# Mutating a minibinder against a response regulator receiver protein

The surface covered by this binder lay on a response regulator receiver protein from Hyphomicrobiales. It comprised a helix bearing an exposed tryptophan and acidic side chains, the polar loop before it, and a neighbouring proline-containing loop.

Target sequence: MTAMLSGKRILVAEDNEWIAAGLVDAIIGCDGVALGPAQTTTAALALILELPDGAILDANLLDGPITPVARALCDKSVPLVIFTGLGLPPDLQRLHPDIVVILKPAPYETVIRAIAAHIRER

Starting binder, 75 residues: SLSESAKEFARAARRFQQALLRGDEEAASEYAEKIKAFREENPEDFERILAYFRERGNEQSAEFFEQVVREALNQ

Modelled complex:
């Protein structure tokens, strides 16, 4: 786990402060760099411009569903994982059926391992 | 904004919760001891963290923190 991310830059889009702080802590503990956390799709879209290596996204943020962020990342071939309590919005599942979804609650290590594997598979 | 000691307390609580989720009993015990020490040595930080979340309308995070600390004190 410790160097799992090796300096990789991970966008965190999560509006729950408890979860966001935990994800950032786990990223740093795995030798990664956290971008964000972003609580809105507007903020997350702006952070894509900082060229993340991967992204951990909630399914919904304060200003709506994650769909535009996920689509922009997919268009740029940036690996992503959805970390959600409820599930993937139907339009996103239809457009990108291969998106990895991890249901809350789960160890953040599980989420980090998933995004790290995706980054390695690029 | 939260003091450095309050941030460390909140971090210990989150790490305790994560240790429980992954079944890491040794880490959970270690963080439970840290939480007990924080609760005893910096009792005002507990209330500051709760107020921090509640002032932002984030009752769910306040409830998570409160529940996690209660669980740690029962270890």
């Amino acid at each position: 786990m410790t160097a799992m991310l090796s300096g990789k830059r991970i966008l965190v889009a999560e509006d729950n402060e408890w979860i966001a702080a935990g994800l950032v802590d786990a990223i740093i503990g795995c030798d990664g760099v956290a971008l964000g956390p972003a609580q809105t799709t507007t903020a997350a879209l702006a952070l894509i411009l900082e060229l993340p290596d991967g992204a951990i996204l909630d399914a919904n943020l304060l200003d709506g569903p994650i769909t535009p962020v996920a689509r922009a990342l997919c268009d740029k071939s940036v690996p992503l994982v959805i970390f959600t309590g409820l599930g993937l919005p139907p339009d996103l599942q239809r457009l990108h059926p291969d998106i990895v979804v991890i249901l809350k609650p789960a160890p953040y290590e599980t989420v980090i391992r998933a995004i790290a594997a995706h980054i390695r598979e690029r | 904004s939260l003091s450095e000691s309050a941030k460390e307390f909140a971090r210990a609580a989150r790490r305790f919760q994560q240790a429980l989720l992954r079944g890491d009993e040794e880490a959970a015990s270690e963080y439970a001891e840290k939480i007990k020490a924080f609760r005893e040595e910096n009792p005002e930080d507990f209330e500051r963290i709760l107020a921090y979340f509640r002032e932002r309308g984030n009752e769910q995070s306040a409830e998570f923190f409160e529940q996690v600390v209660r669980e740690a004190l029962n270890q």

The binder's helices 1, 3 and 4 surrounded target W18, and helix 1 extended to target D25, P107 and Y108. All structures and binding effects described here were computed, and only experiments could confirm them. Each variant was made from, and compared with, the best design at that point, called the parent.

## F64M

Per the model, F64M probably enhanced recognition of the target greatly. On binder helix 4, methionine lay against target W18 as phenylalanine had, while binder Q17 stopped packing on that ring. A flexible hydrophobic chain may have fitted the tryptophan better than a rigid ring. This variant became the parent.

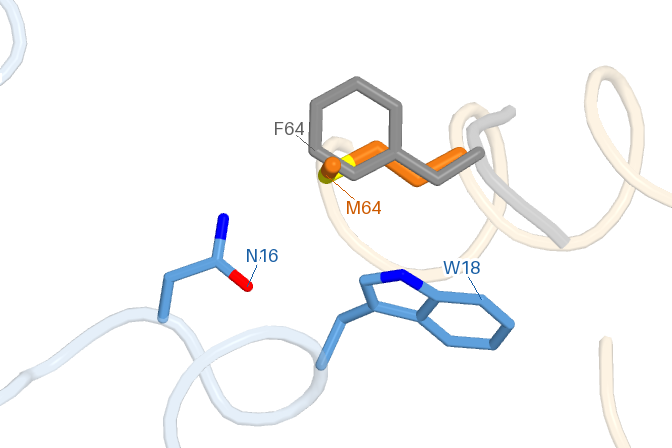
F64M beside target N16 and W18, with the old side chain gray, the new one orange and target residues blue. Here and below, any dashes link polar atoms that lie close in one sampled model; the text goes by what most predictions agree on, which may be fewer bonds.

## F53L/F65N

With F53L/F65N, predicted binding went down sharply. The phenylalanines, on binder helices 3 and 4, had both touched target W18, and the variant could not be placed reliably. Smaller or polar replacements may have dismantled the tryptophan's hydrophobic surroundings, though neither mutation was tested alone.

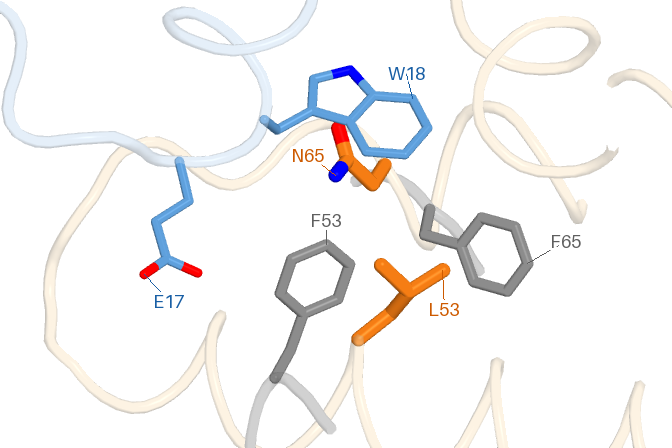
F53L/F65N laid onto the parent's pose, near target E17 and W18.

## L21I

Predicted affinity after L21I was reduced. Leucine on binder helix 1 had rested against target P105 and P107; isoleucine kept these contacts and added target A106. Its branch near the backbone may have suited the helix less well. Target D25 also switched salt-bridge partners, from binder R15 to R14.

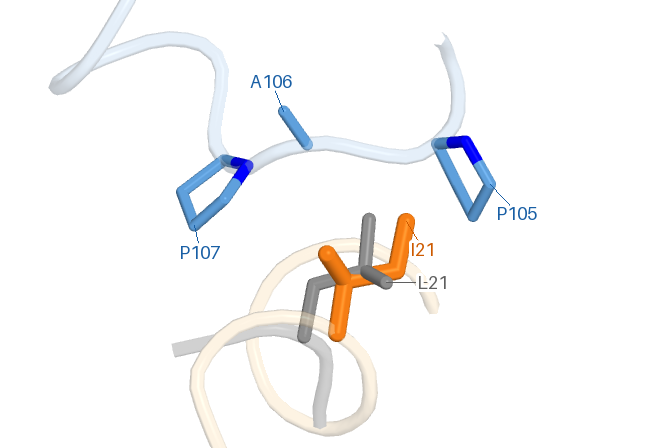
L21I beside target P105, A106 and P107.

## L21Y/Y52E

The L21Y/Y52E variant's modelled engagement with the target faded markedly. Binder Y21 reached target P105 but not P107, and on helix 3, E52 lost the tyrosine's marginal contact with target E17. Binder Q60 also lost its hydrogen bond to target N16. A poorly fitting ring or added negative charge could have been responsible.

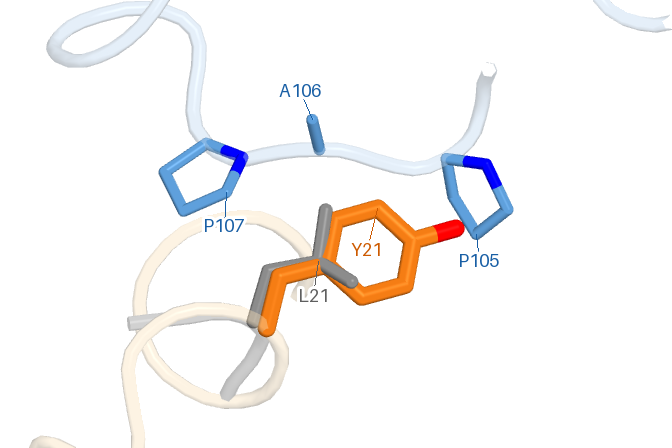
L21Y beside target P105, A106 and P107.

## S61A

For S61A, the computed result was approximate parity with the parent, which was retained. Serine on binder helix 4 had hydrogen-bonded to target N16 and the backbone of W18, whereas alanine simply packed against W18. Binder Q60 also released target N16. New contacts, from binder F53 to target E17 and binder N58 to the target D15 backbone, may have compensated.

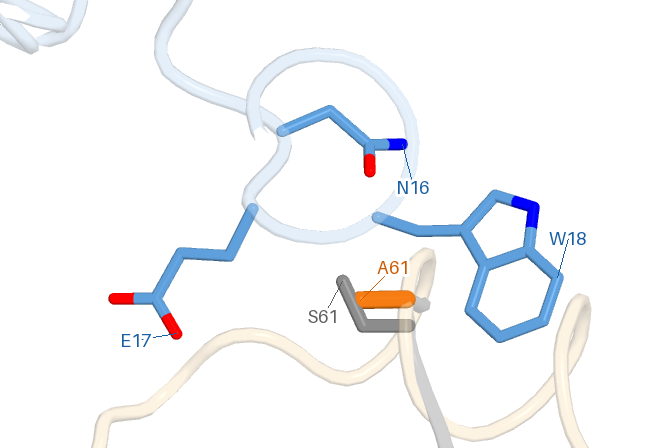
S61A beside target N16, E17 and W18.

## L21F

With L21F included, the binder was predicted to underperform the parent badly. Like tyrosine, phenylalanine touched target P105 but missed P107, and binder R22 lost its contact with P107 too. Aromatic rings often stack well on proline, but this site apparently preferred leucine's shape.

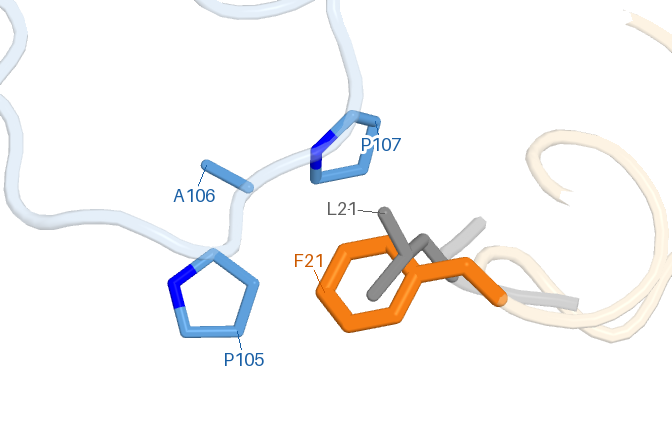
L21F beside target P105, A106 and P107.

## A10F/R22Y

According to the model, A10F/R22Y probably impaired recognition severely. On binder helix 1, A10 had only grazed target W18, while R22 had lain against target P107. No dependable binding arrangement emerged, so the effects of the new rings could not be separated.

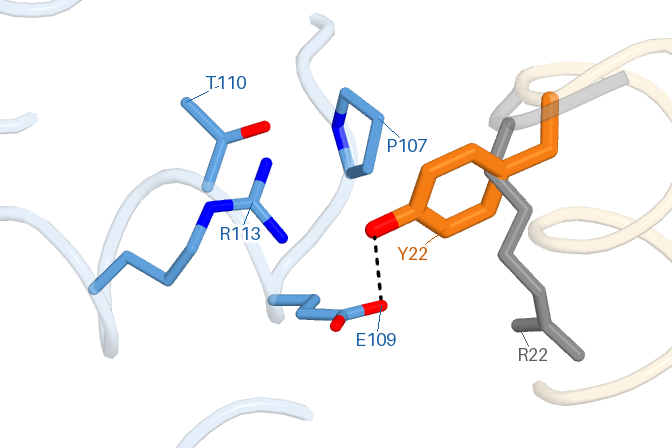
R22Y near target P107, E109, T110 and R113.

## Q18P/Q60Y

Q18P/Q60Y sent predicted binding steeply down. Binder Q18 had packed against target Y108 and hydrogen-bonded to its backbone, and binder Q60, on helix 4, had bonded to target N16. The variant's position on the target was uncertain. Proline lacks glutamine's amide and could have distorted helix 1, but the bulky tyrosine may also have contributed.

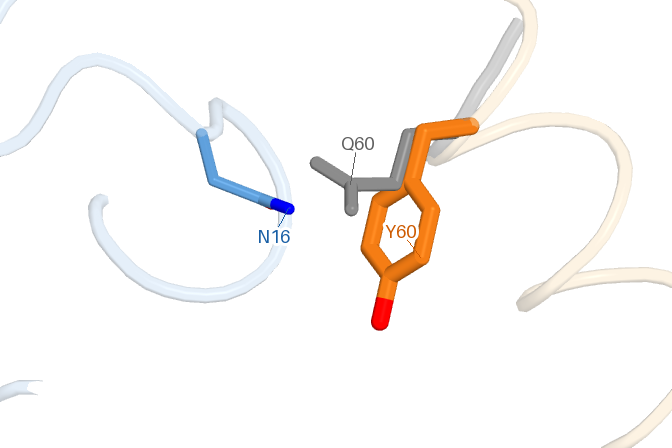
Q60Y laid onto the parent's pose, near target N16.

## A10E

Affinity after A10E was predicted to be lower. Like alanine, glutamate scarcely reached target W18. Binder Q60 lost its bond to target N16, but other contacts formed, including binder R14 with target D25, so the contacts offered no clear explanation.

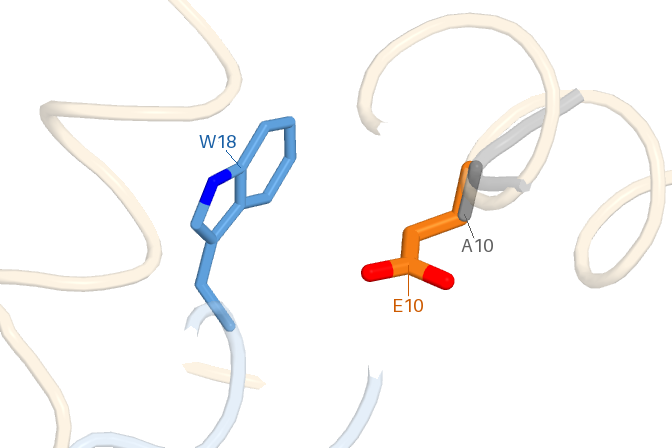
A10E near target W18.

## Q17Y

The Q17Y variant's predicted engagement weakened greatly. Glutamine on binder helix 1 had hydrogen-bonded to target W18, while tyrosine only packed against it. The tryptophan's ring NH is a hydrogen-bond donor, and it probably needed a well-placed acceptor here more than another ring.

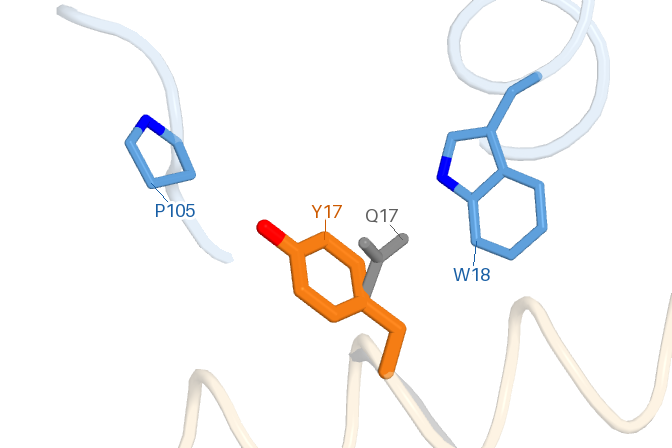
Q17Y beside target W18 and P105.

## A13S/Q60V

For A13S/Q60V, the modelled result was a large loss relative to the parent. Serine on binder helix 1 kept alanine's contact with target W18, while valine hardly reached target N16 and could not replace glutamine's hydrogen bond. S61A had tolerated losing that bond, so a hydroxyl against the ring or valine's low helix propensity may have mattered more.

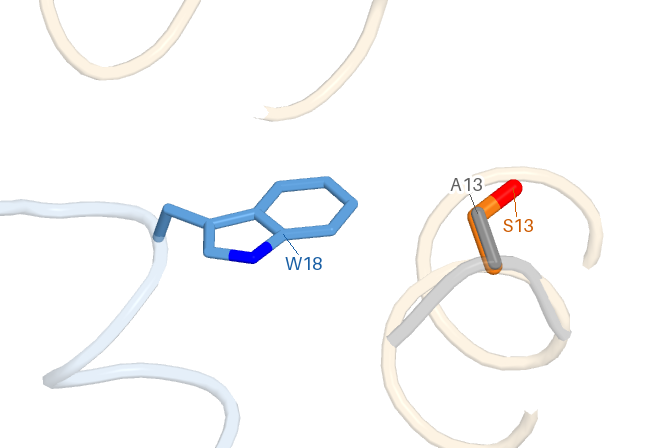
A13S beside target W18.

## R11N

A binder carrying R11N was expected to fall far behind the parent. Both residues, on helix 1, made only glancing contact with target D25. However, binder A13 left target W18, and binder Q60 and S61 lost their bonds to target N16. Losing a positive charge or weakening the helix may have unsettled the wider interface.

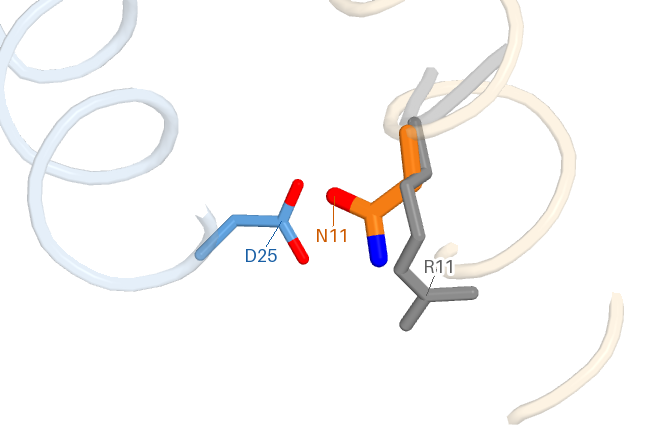
R11N near target D25.

## R14D

Per the model, R14D probably caused a severe loss of recognition. Arginine on binder helix 1 had stretched across target W18 and A21, and the variant found no reliable placement. Aspartate was probably too short to cover that surface, and it brought negative charge near target D25.

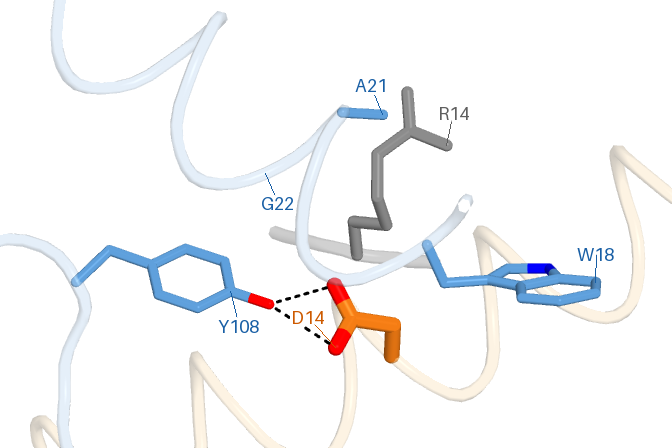
R14D near target W18, A21, G22 and Y108.

## R22Q

With R22Q, computed binding dropped substantially. Glutamine preserved the contact with target P107 and added a hydrogen bond to target E109, so the local contacts did not explain the loss. Arginine's charge may have offered longer-range attraction to this acidic surface.

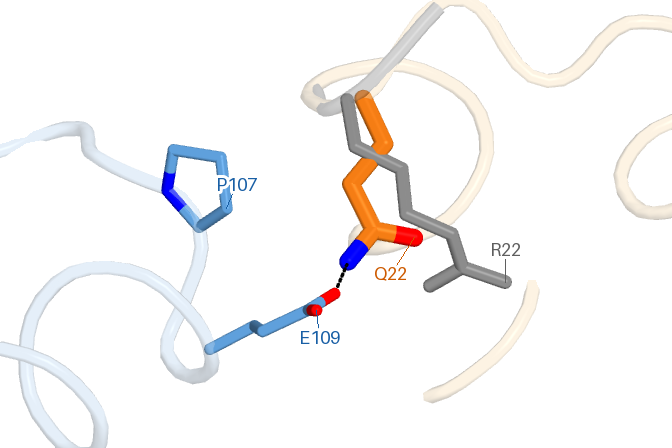
R22Q beside target P107 and E109.

## R14W

Predicted affinity after R14W was greatly reduced. Arginine's packing on target W18 and A21 gave way to an uncertain binding arrangement. Since both a small acid and a large ring fared poorly, the position seemed to need length, flexibility and positive charge.

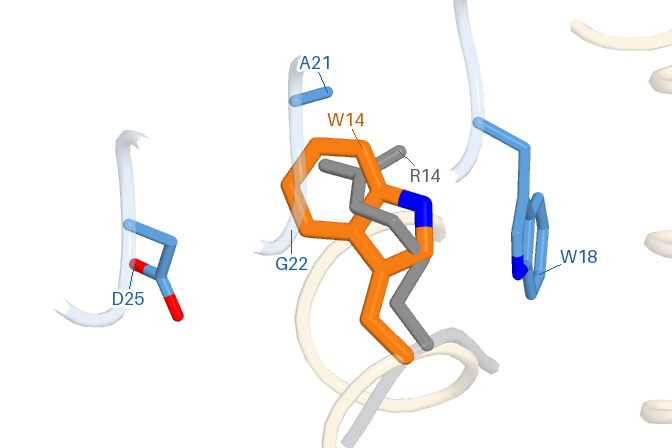
R14W near target W18, A21, G22 and D25.

## Q17E/Q60E

The Q17E/Q60E variant's engagement likely intensified in the model. Binder E17 kept the hydrogen bond to target W18, perhaps strengthening it as a charged acceptor, while binder E60 only brushed target N16. Binder F53 gained contact with target E17, and binder R14 replaced R15 at target D25. That exchange had also accompanied poorer variants, so it could hardly explain the gain alone. Neither mutation was isolated, and both passed into the new parent.

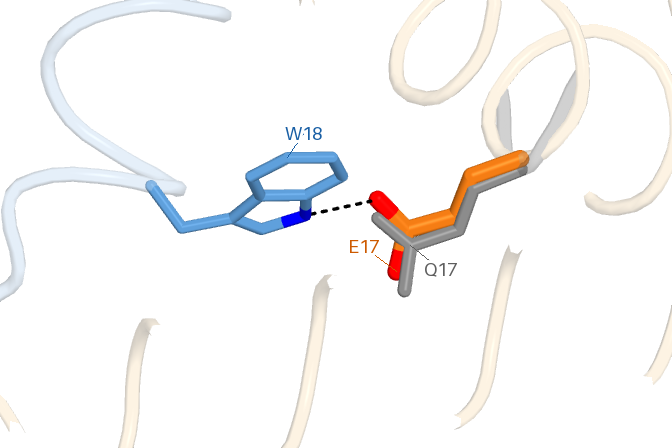
Q17E beside target W18.

## N58Q

For N58Q, the predicted result was a gain over the parent. Asparagine, in the loop between binder helices 3 and 4, had packed against target E17. Glutamine kept that contact and hydrogen-bonded to the backbone of target D15 and E17, although binder V68 lost touch with target W18. The extra methylene probably brought the amide within better reach. The mutation was retained.

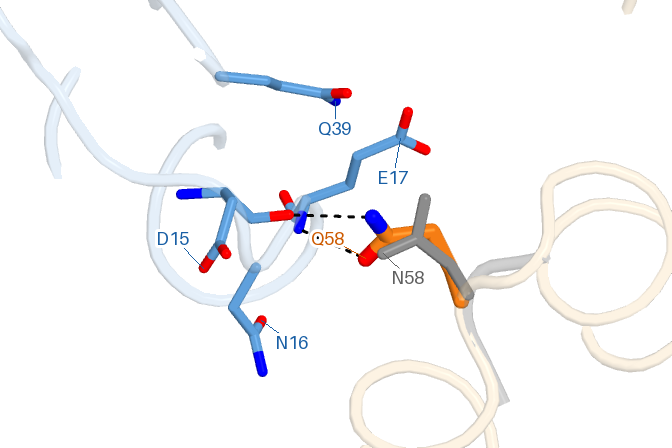
N58Q beside target D15, N16, E17 and Q39.

## The resulting design

The best design carried Q17E/N58Q/Q60E/F64M. It was predicted to bind far better than the starting binder, with a confidently modelled interface.

Final sequence: SLSESAKEFARAARRFEQALLRGDEEAASEYAEKIKAFREENPEDFERILAYFRERGQEESAEMFEQVVREALNQ

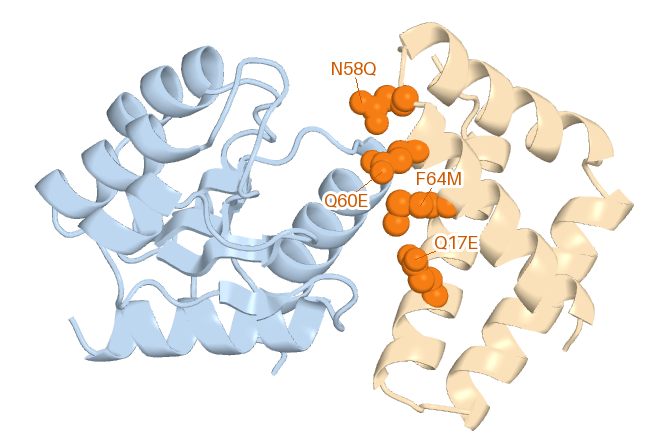
The final complex, with the target pale blue, the binder pale orange and side chains that differ from the start as orange spheres.

## What this target wants from a binder

The predictions favored enclosing target W18 with binder A13, F53, M64 and F65, with methionine also reaching target I19. They favored a hydrogen-bond acceptor at binder position 17, and arginine at position 14 to lie across target W18 and A21 and pair with D25.

Around target D15, N16 and E17, the preferred design offered backbone hydrogen bonds from binder Q58, a salt bridge from R56 and a small residue, serine or alanine, at position 61. The bond from binder position 60 to target N16 appeared dispensable. On the other flank, it placed binder L21 against target P105 and P107, R22 against P107, and Q18 against Y108.

The predictions disfavored aromatic rings at binder positions 14, 17 and 21, isoleucine at 21, glutamate at 10, and the tested replacements of arginines 11, 14 and 22. Added contacts alone did not ensure better predicted binding; side-chain shape, reach and charge appeared to matter as well.